# A nanobody against a TetR C-terminal domain

The starting design was a nanobody that laid all three CDRs against a helical face and a neighbouring loop of its target, a tetracycline repressor TetR C-terminal domain-containing protein from Pseudonocardiaceae. All structures and binding effects here were predicted in silico, not measured.

Target: MKPGSDPVSPELREGIALLAAYLLSSGRRLLEETPGYALYRLLEGARRALELLETAGEATPDLVAVRSQLDGVVFGPPADRDFATLLDNLCAGLVTALTQPDTAAEPAP

Starting nanobody: QVQLVESGGGLVQAGGSLRLSCAASGRTFGIYAMGWFRQAPGKEREFVAVVLLQLGITDYAHSVKGRFTISRDNAKNTVYLQMNSLKPEDTAVYYCAVQRMRDGDFTYDYWGQGTQVTVSS

Co-folded model of the target and the binder:
């Protein structure tokens, strides 16, 4: 078991609860919104999840890169995008980040 | 600060067409959608159409569906409203607005000055 077997910090616990609240309120609003808003809400949710890992000191450089790409989509200038390709690339980047040995998130011995 | 300039309004006969433009300038980062609203004299401002700028997905008020088409040109920070089969009840001041996310909700936070559309019978 990693050294992080202690209880999560109060700050991380609150961040996760706030992310859950964001996702639930987003679902409630999607019942009435134009369907395309769902994609924006999901991208922001994913961005917030990765931001939590960074704030907790648990994000690898590859995870930070995925969050940075999400920043560009969510907060950057509007651009014509192939969202199917964008989402496929983001998912692949996330899977790659999660399947590599996590050497950057653990303290060196 | 975003600035919005509408153009293309005017007088047209029923059954005719007009194309409105709205150009955004200034701080355009973080704009998710742009929309058109209209306000007839003595009435409340009502939604007409919206386009999600990066997705290209559109939505319309029921009263204009099939007659109006919203589109965007992201390179020019501009949206258009093609208005076909115009009716006298389409007479109004047409406003462009930008939408950003605020506290998990999409909020129209900047509005143009409006352009008059008058449809004569």
């Amino acid at each position: 078991m990693k050294p992080g077997s202690d209880p999560v910090s109060p700050e991380l616990r609150e961040g996760i609860a706030l992310l859950a609240a964001y996702l639930l309120s987003s679902g409630r609003r999607l019942l009435e919104e134009t369907p395309g808003y769902a994609l924006y809400r999901l991208l922001e949710g994913a961005r917030r999840a990765l931001e939590l890992l960074e704030t907790a000191g648990e994000a690898t450089p590859d995870l930070v890169a995925v969050r940075s790409q999400l920043d560009g989509v969510v907060f950057g200038p509007p651009a014509d995008r192939d969202f199917a390709t964008l989402l496929d690339n983001l998912c692949a980047g996330l899977v790659t980040a999660l399947t590599q040995p996590d050497t950057a998130a653990e303290p060196a011995p | 600060q975003v600035q919005l300039v509408e153009s293309g309004g005017g007088l047209v006969q029923a059954g005719g067409s007009l194309r409105l433009s709205c150009a955004a300038s200034g701080r355009t980062f973080g704009i998710y959608a742009m929309g058109w609203f209209r306000q007839a004299p003595g009435k409340e401002r009502e939604f007409v159409a919206v386009v999600l700028l990066q997705l290209g997905i559109t939505d319309y008020a029921h009263s204009v569906k099939g007659r109006f088409t919203i589109s965007r040109d992201n390179a020019k920070n501009t949206v258009y409203l093609q208005m076909n089969s115009l009716k006298p009840e389409d007479t109004a001041v047409y406003y462009c607005a930008v939408q950003r996310m605020r506290d998990g909700d999409f909020t129209y936070d900047y509005w143009g000055q409006g352009t008059q559309v008058t449809v004569s019978s």

Numbering is sequential along each chain, without an antibody scheme. CDR1 ran along target residues V74 to P77 and reached Y40. CDR2 lay between the target's G36–Y40 stretch and its P78, R81 and F83. CDR3 covered target Y37 and R41 and reached R29 and E44. Substitutions always refer to the binder, and each trial was compared with the parent, the best design up to that point.

## The CDR1 edge and the CDR2 face

Trial 1 made F29Y/G30V/L52Y. F29 had rested on target P77, G30 had made backbone hydrogen bonds with target F75 and G76, and L52 had covered target G36, Y37 and Y40. The interaction was predicted to lose much of its strength, and no reliable pose emerged. Crowding at position 30 or 52 was plausible, but the substitutions could not be separated.

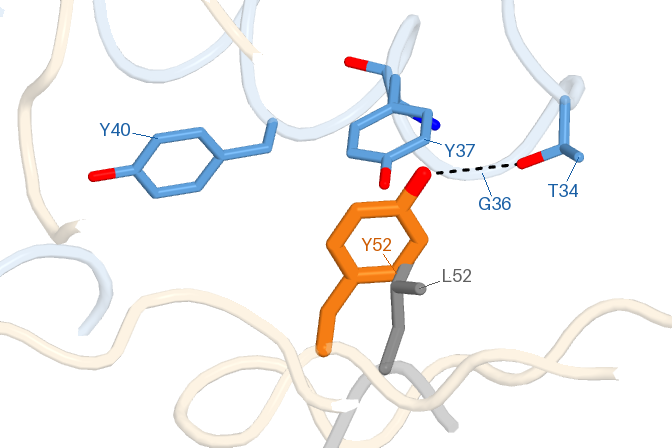
L52Y beside target T34, G36, Y37 and Y40, with the old side chain gray, the new one orange and target residues blue. Only one of the repeated predictions is pictured each time, with dashes for its possible hydrogen bonds; some don't hold up in repeat predictions, and the text doesn't count them.

Trial 2 tested F29D alone, replacing the ring on target P77. The change was computed to enhance affinity and was carried forward. D29 lay against target G76, while Y32 lost its backbone hydrogen bond to target Y40 and I57 left target G36. These contacts did not explain the gain, though an exposed edge may suit a small polar residue.

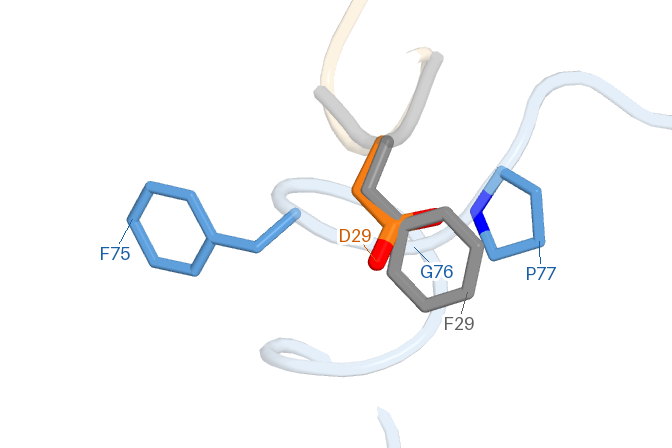
F29D beside target F75, G76 and P77.

Trial 3 combined Y32F/L52I/L55I/M101Y. Y32 had touched target Y40 and V74, the leucines had shared target G36 and Y40, and M101 had lain on target R41 and E44. In silico, affinity stayed about the same, so the parent was kept. F32 reached target Y37 and Y101 hydrogen-bonded to target R48, but neither isoleucine touched Y40, and the hydrogen bonds from D59 and G104 disappeared. Gains and losses may have cancelled.

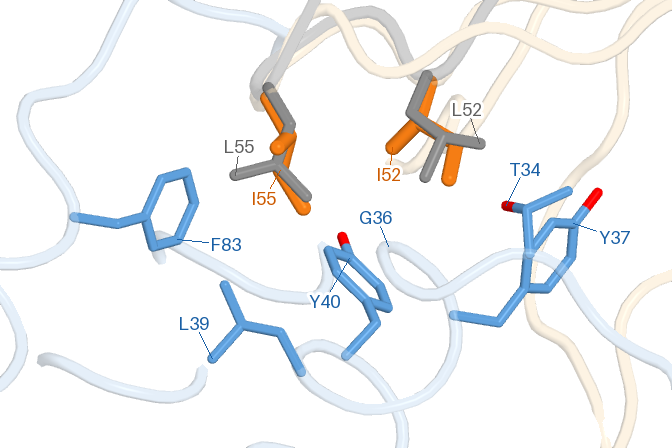
L55I and L52I near target G36, Y37, L39, Y40 and F83.

## CDR3 and the proline contact

Trial 4, F106Q, replaced a ring seated on target Y37, Y40 and R41. The modelled interaction became far weaker, with no dependable pose. A polar amide was probably a poor substitute for a broad ring against two tyrosines and an arginine.

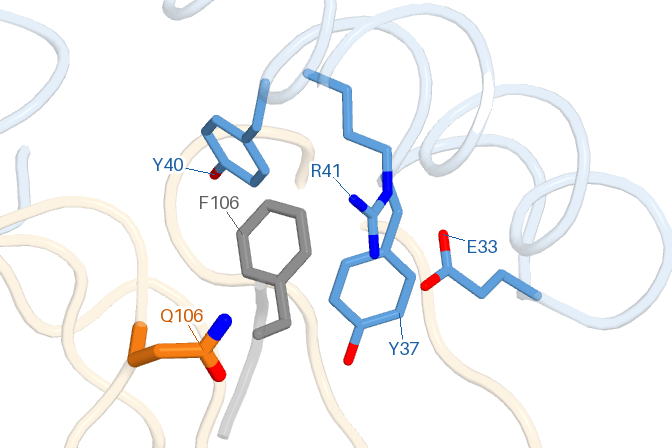
F106Q laid onto the parent's pose, with target E33, Y37, Y40 and R41.

Trial 5 made D105P. The aspartate had formed salt bridges with target R29 and R41, despite the nearby negative charge of target E33. Predicted affinity fell sharply, and the complex could not be placed with confidence. Proline both removed the charge and restricted the backbone, and either could have been responsible.

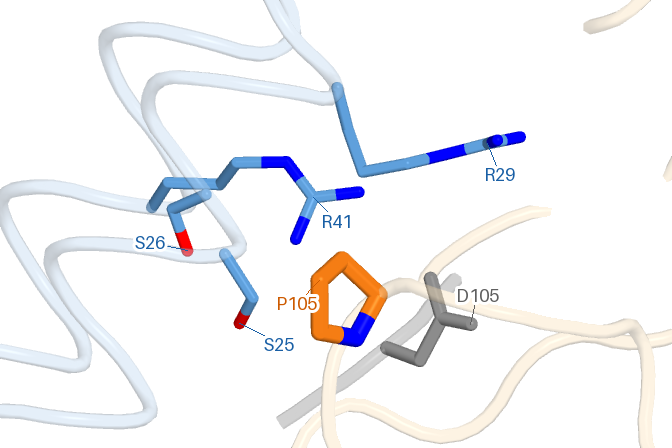
D105P near target S25, S26, R29 and R41.

Trial 6, L53Y, changed a leucine resting on target P78. In silico, it lowered affinity greatly and left the pose uncertain. Tyrosine often stacks well on proline, but this site may have lacked room for it.

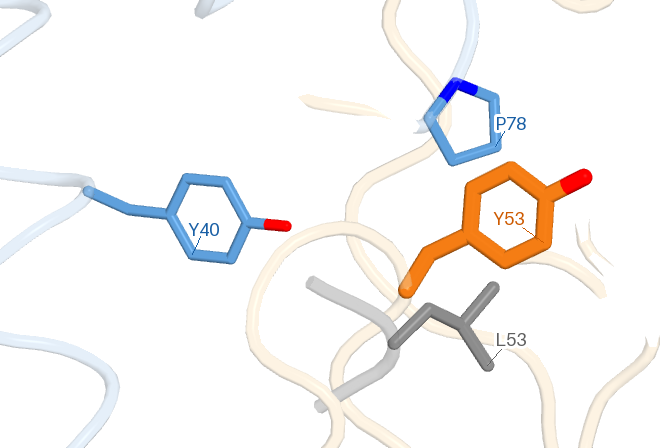
L53Y with target Y40 and P78.

## Around target Y40

Trial 7 isolated Y32F. The tyrosine had packed against target Y40 and V74 and hydrogen-bonded to the V74 backbone. The interaction was predicted to gain a great deal of strength, and the variant became the parent. F32 lay on target Y37 and Y40. L52 left Y40, but D29 reached target P77 and Q54 gained hydrogen bonds to Y40 and the target's A79 backbone. Losing the hydroxyl may have freed the ring to settle on a more favourable nonpolar surface.

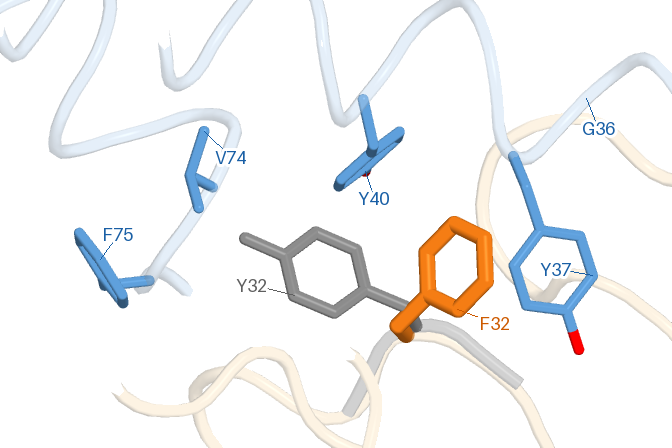
Y32F with target G36, Y37, Y40, V74 and F75.

Trial 8 made Q54R. The glutamine had hydrogen-bonded to target Y40, R81 and the backbones of V73 and A79, and packed on P78 and F83. The computed effect was a large reduction in affinity. The pose shifted: R54 lay on target F75, keeping only backbone hydrogen bonds to A79 and R81, and G30 lost its bond to F75. A long cation probably fitted poorly beside the target's R81.

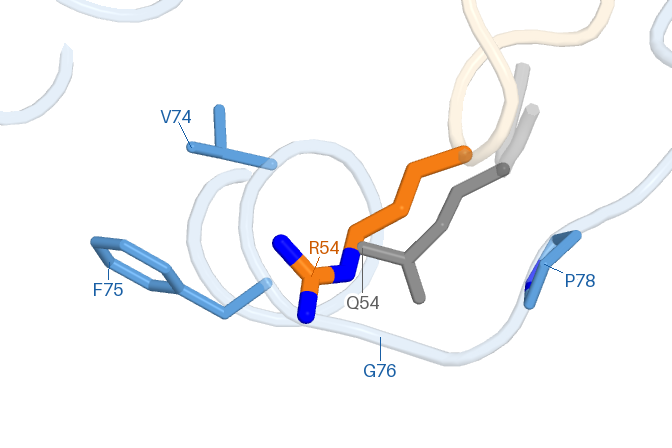
Q54R with target V74, F75, G76 and P78, the old binder laid onto the new pose.

Trial 9, M101F, replaced a methionine then touching target Y40 and E44. In silico, affinity was essentially unaltered, and the parent stayed. F101 additionally reached target V74 and G104 hydrogen-bonded to target Y22, while L55 left Y40. The added contacts apparently brought no net benefit.

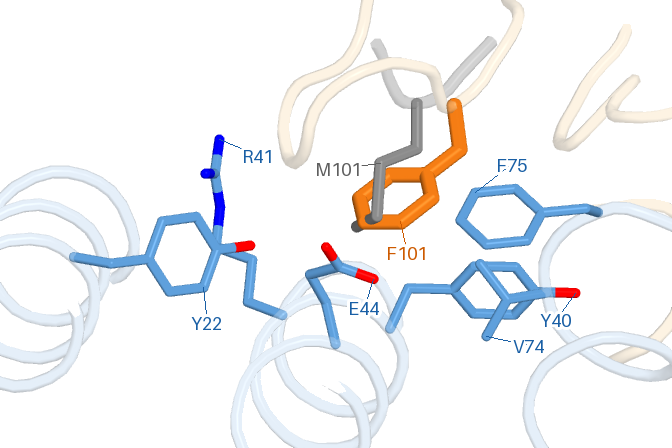
M101F with target Y22, Y40, R41, E44, V74 and F75.

Trial 10 placed that substitution within I31W/M101F/T107E/Y108W. I31 had grazed target P78, Y108 had grazed target Y37, and T107 had no lasting contact. The modelled interaction gained strength, and all four were carried forward. W31 packed on P78 and F101 again reached target V74, while D29 came off the target and neither E107 nor W108 engaged it steadily. Since M101F alone had been neutral, tryptophan on proline was an attractive explanation, but it was never isolated.

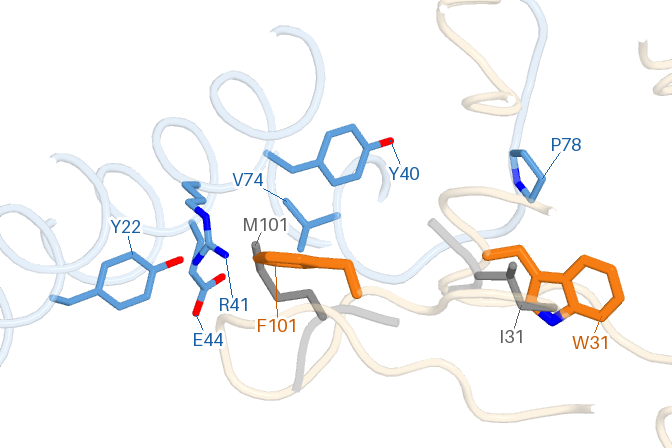
M101F and I31W with target Y22, Y40, R41, E44, V74 and P78.

## Beside target Y37

Trial 11 made A33V/L52M/I57G/F106L. A33 had brushed target Y37, and I57 target T34 and G36. L52 had covered target G36 and Y37, and F106 target Y37, Y40 and R41. The set was predicted to reduce affinity severely. V33 and M52 kept their predecessors' contacts, G57 had no steady partner, and L106 retained only Y37. Reduced coverage at 106 was a likely contributor, consistent with trial 4.

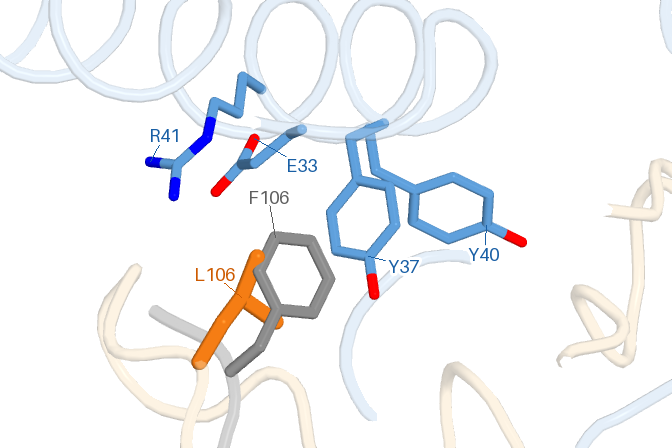
F106L with target E33, Y37, Y40 and R41.

Trial 12 tested A33I, at the alanine that only just reached target Y37. In silico, affinity dropped steeply, with no credible pose. So slight a contact explained little, but a branched side chain may have disturbed the nanobody's own loop packing.

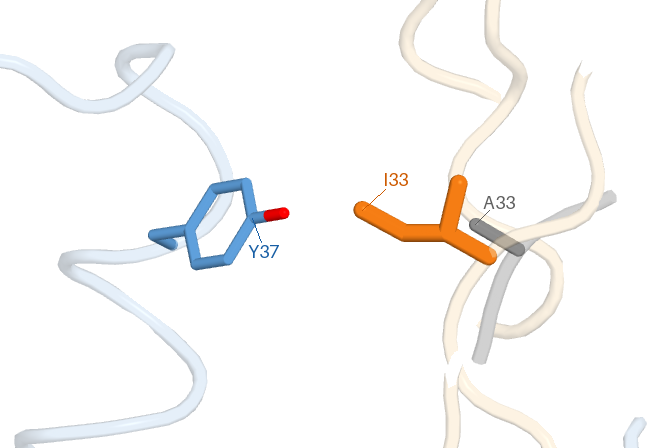
A33I beside target Y37.

## Across the three loops

Trial 13 combined Q54R/L55F/F101P/D103G. Q54 had linked target Y40, A79 and R81, and L55 had packed on target G36, L39 and F83. F101 had covered target Y40, E44 and V74, while D103 skimmed target R48. The interaction was predicted to weaken greatly, and no pose was trustworthy. Q54R had been costly alone, so the other three could not be judged.

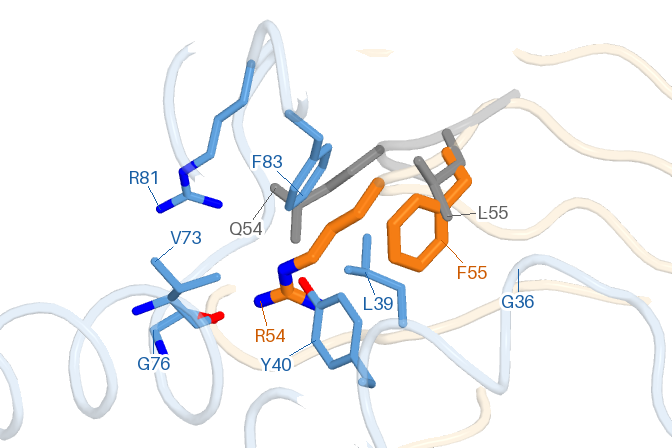
Q54R and L55F laid onto the parent's pose, with target G36, L39, Y40, R81 and F83.

Trial 14, F32Y/Q54R/F101M, changed the ring on target Y37 and Y40, the same glutamine, and the ring spanning target Y40, E44 and V74. The computed loss of affinity was large. Y32 returned to the target's V74 backbone and left Y37, and M101 kept only E44. R54 hydrogen-bonded to the target's V73 and G76 backbones but not to R81. Both the restored hydroxyl and the arginine probably hurt, given trials 7 and 8.

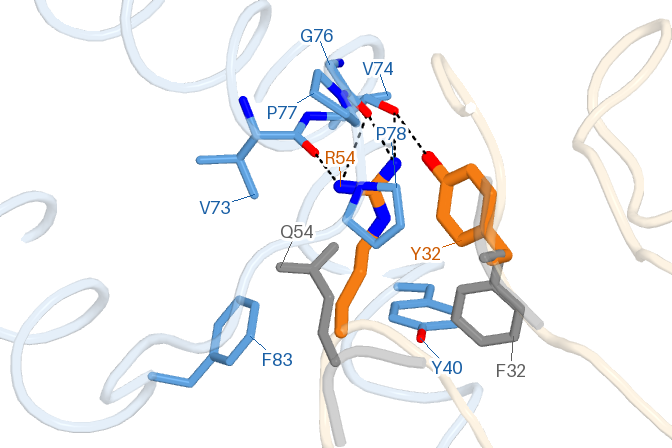
Q54R and F32Y with target Y40, V73, V74, G76, P78 and F83.

Trial 15 made G30N/D103I/F106I, altering the glycine bonded to target F75 and G76, the aspartate near target R48, and the ring on target Y37, Y40 and R41. In silico, affinity was much lower and the pose unresolved. Losing the ring was one suspect; another was adding a side chain where the backbones met.

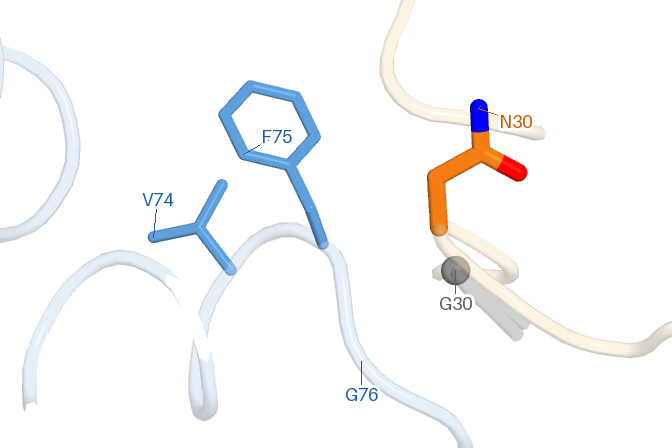
G30N beside target V74, F75 and G76.

Trial 16, G30Q/L52Y/F101V/F106Q, replaced that glycine again, the leucine on target G36 and Y37, and both CDR3 rings on target Y40. The modelled interaction lost much of its strength and had no convincing pose. F106Q alone could have accounted for this.

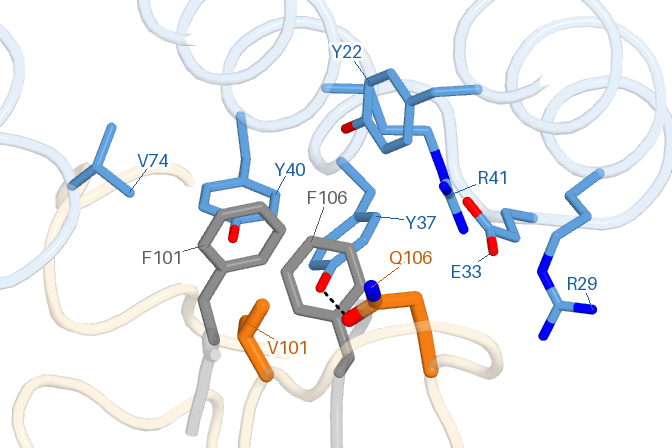
F106Q and F101V with target Y22, R29, Y37, Y40, R41 and V74.

## The tyrosine pair and its CDR2 neighbours

Trial 17, F32E, replaced the ring lying on target Y37 and Y40. It was predicted to cut affinity heavily, and no firm pose was found. Burying a carboxylate against those rings would probably cost hydration without supplying a compensating charge.

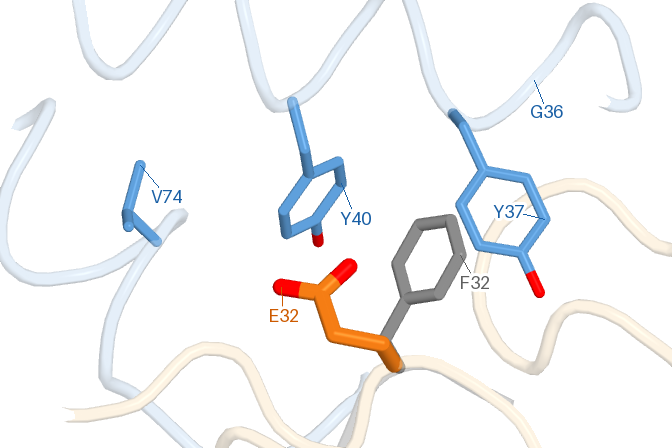
F32E laid onto the parent's pose, with target G36, Y37, Y40 and V74.

Trial 18 combined L52A/D59Y/G104P. L52 had packed on target G36 and Y37, D59 had hydrogen-bonded to target T34, and the G104 backbone had bonded to target Y22. In silico, affinity fell a long way. The pose shifted, A52 lost steady contact, Y59 merely leaned on T34, and P104 bonded to target R41 instead. F101 also left target Y40. Lost packing and a stiffer CDR3 may both have contributed.

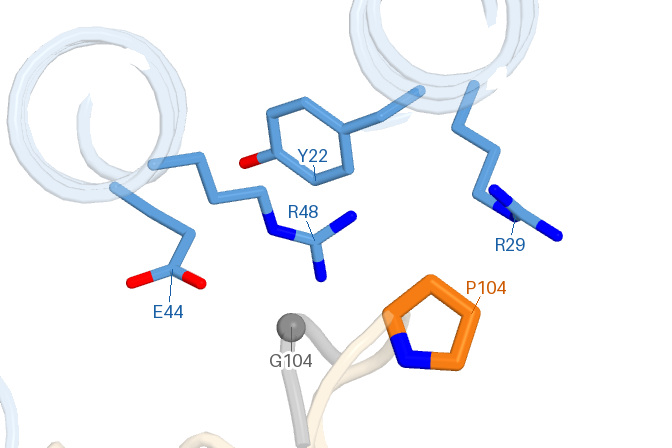
G104P with target Y22, R29, E44 and R48.

Trial 19 made F32V/Q54E/L55M. F32 had lain on target Y37 and Y40, Q54 had hydrogen-bonded to target Y40, A79 and R81, and L55 had touched target G36, L39 and F83. The interaction was predicted to gain strength, and the variant became the parent. V32 kept only Y40, and M55 added Y40 to the leucine's contacts. E54 preserved the bonds to Y40 and A79 and formed a salt bridge with R81. That charge pairing fitted the opposite result with arginine, although no substitution here was tested alone.

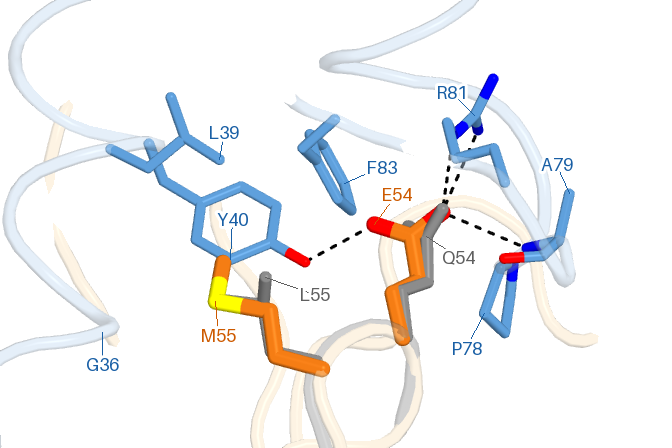
Q54E and L55M with target G36, L39, Y40, P78, A79, R81 and F83.

## What the target asks of a binder

The trial 19 variant was the best overall, carrying F29D/I31W/Y32V/Q54E/L55M/M101F/T107E/Y108W relative to the start. It had a confidently modelled interface and was predicted to bind far better than the starting design.

Final nanobody: QVQLVESGGGLVQAGGSLRLSCAASGRTDGWVAMGWFRQAPGKEREFVAVVLLEMGITDYAHSVKGRFTISRDNAKNTVYLQMNSLKPEDTAVYYCAVQRFRDGDFEWDYWGQGTQVTVSS

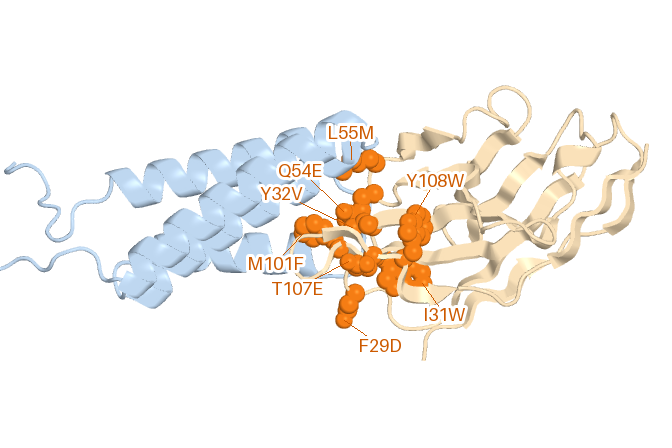
The final complex, with the target pale blue, the binder pale orange and side chains that differ from the start as orange spheres.

The predictions favoured nonpolar cover over the target's G36, Y37, L39, Y40 and F83. On the binder, that meant phenylalanine at 106, phenylalanine or (in combination) valine at 32, and aliphatic residues at 52 and 55. Position 101 accepted methionine or phenylalanine. Target P78 was covered by binder L53 and W31.

Around that patch, the predictions favoured acids facing the target's arginines: binder D105 against R29 and R41 and, less certainly, E54 against R81. Aspartate was preferred to phenylalanine at binder position 29. Binder G30 seemed worth keeping for its backbone bonds to target F75 and G76, though it was only ever changed alongside other residues. The clearest things to avoid in the binder, by these predictions, were tyrosine or glutamate at 32, isoleucine at 33, tyrosine at 53, arginine at 54, proline at 105 and loss of the ring at 106.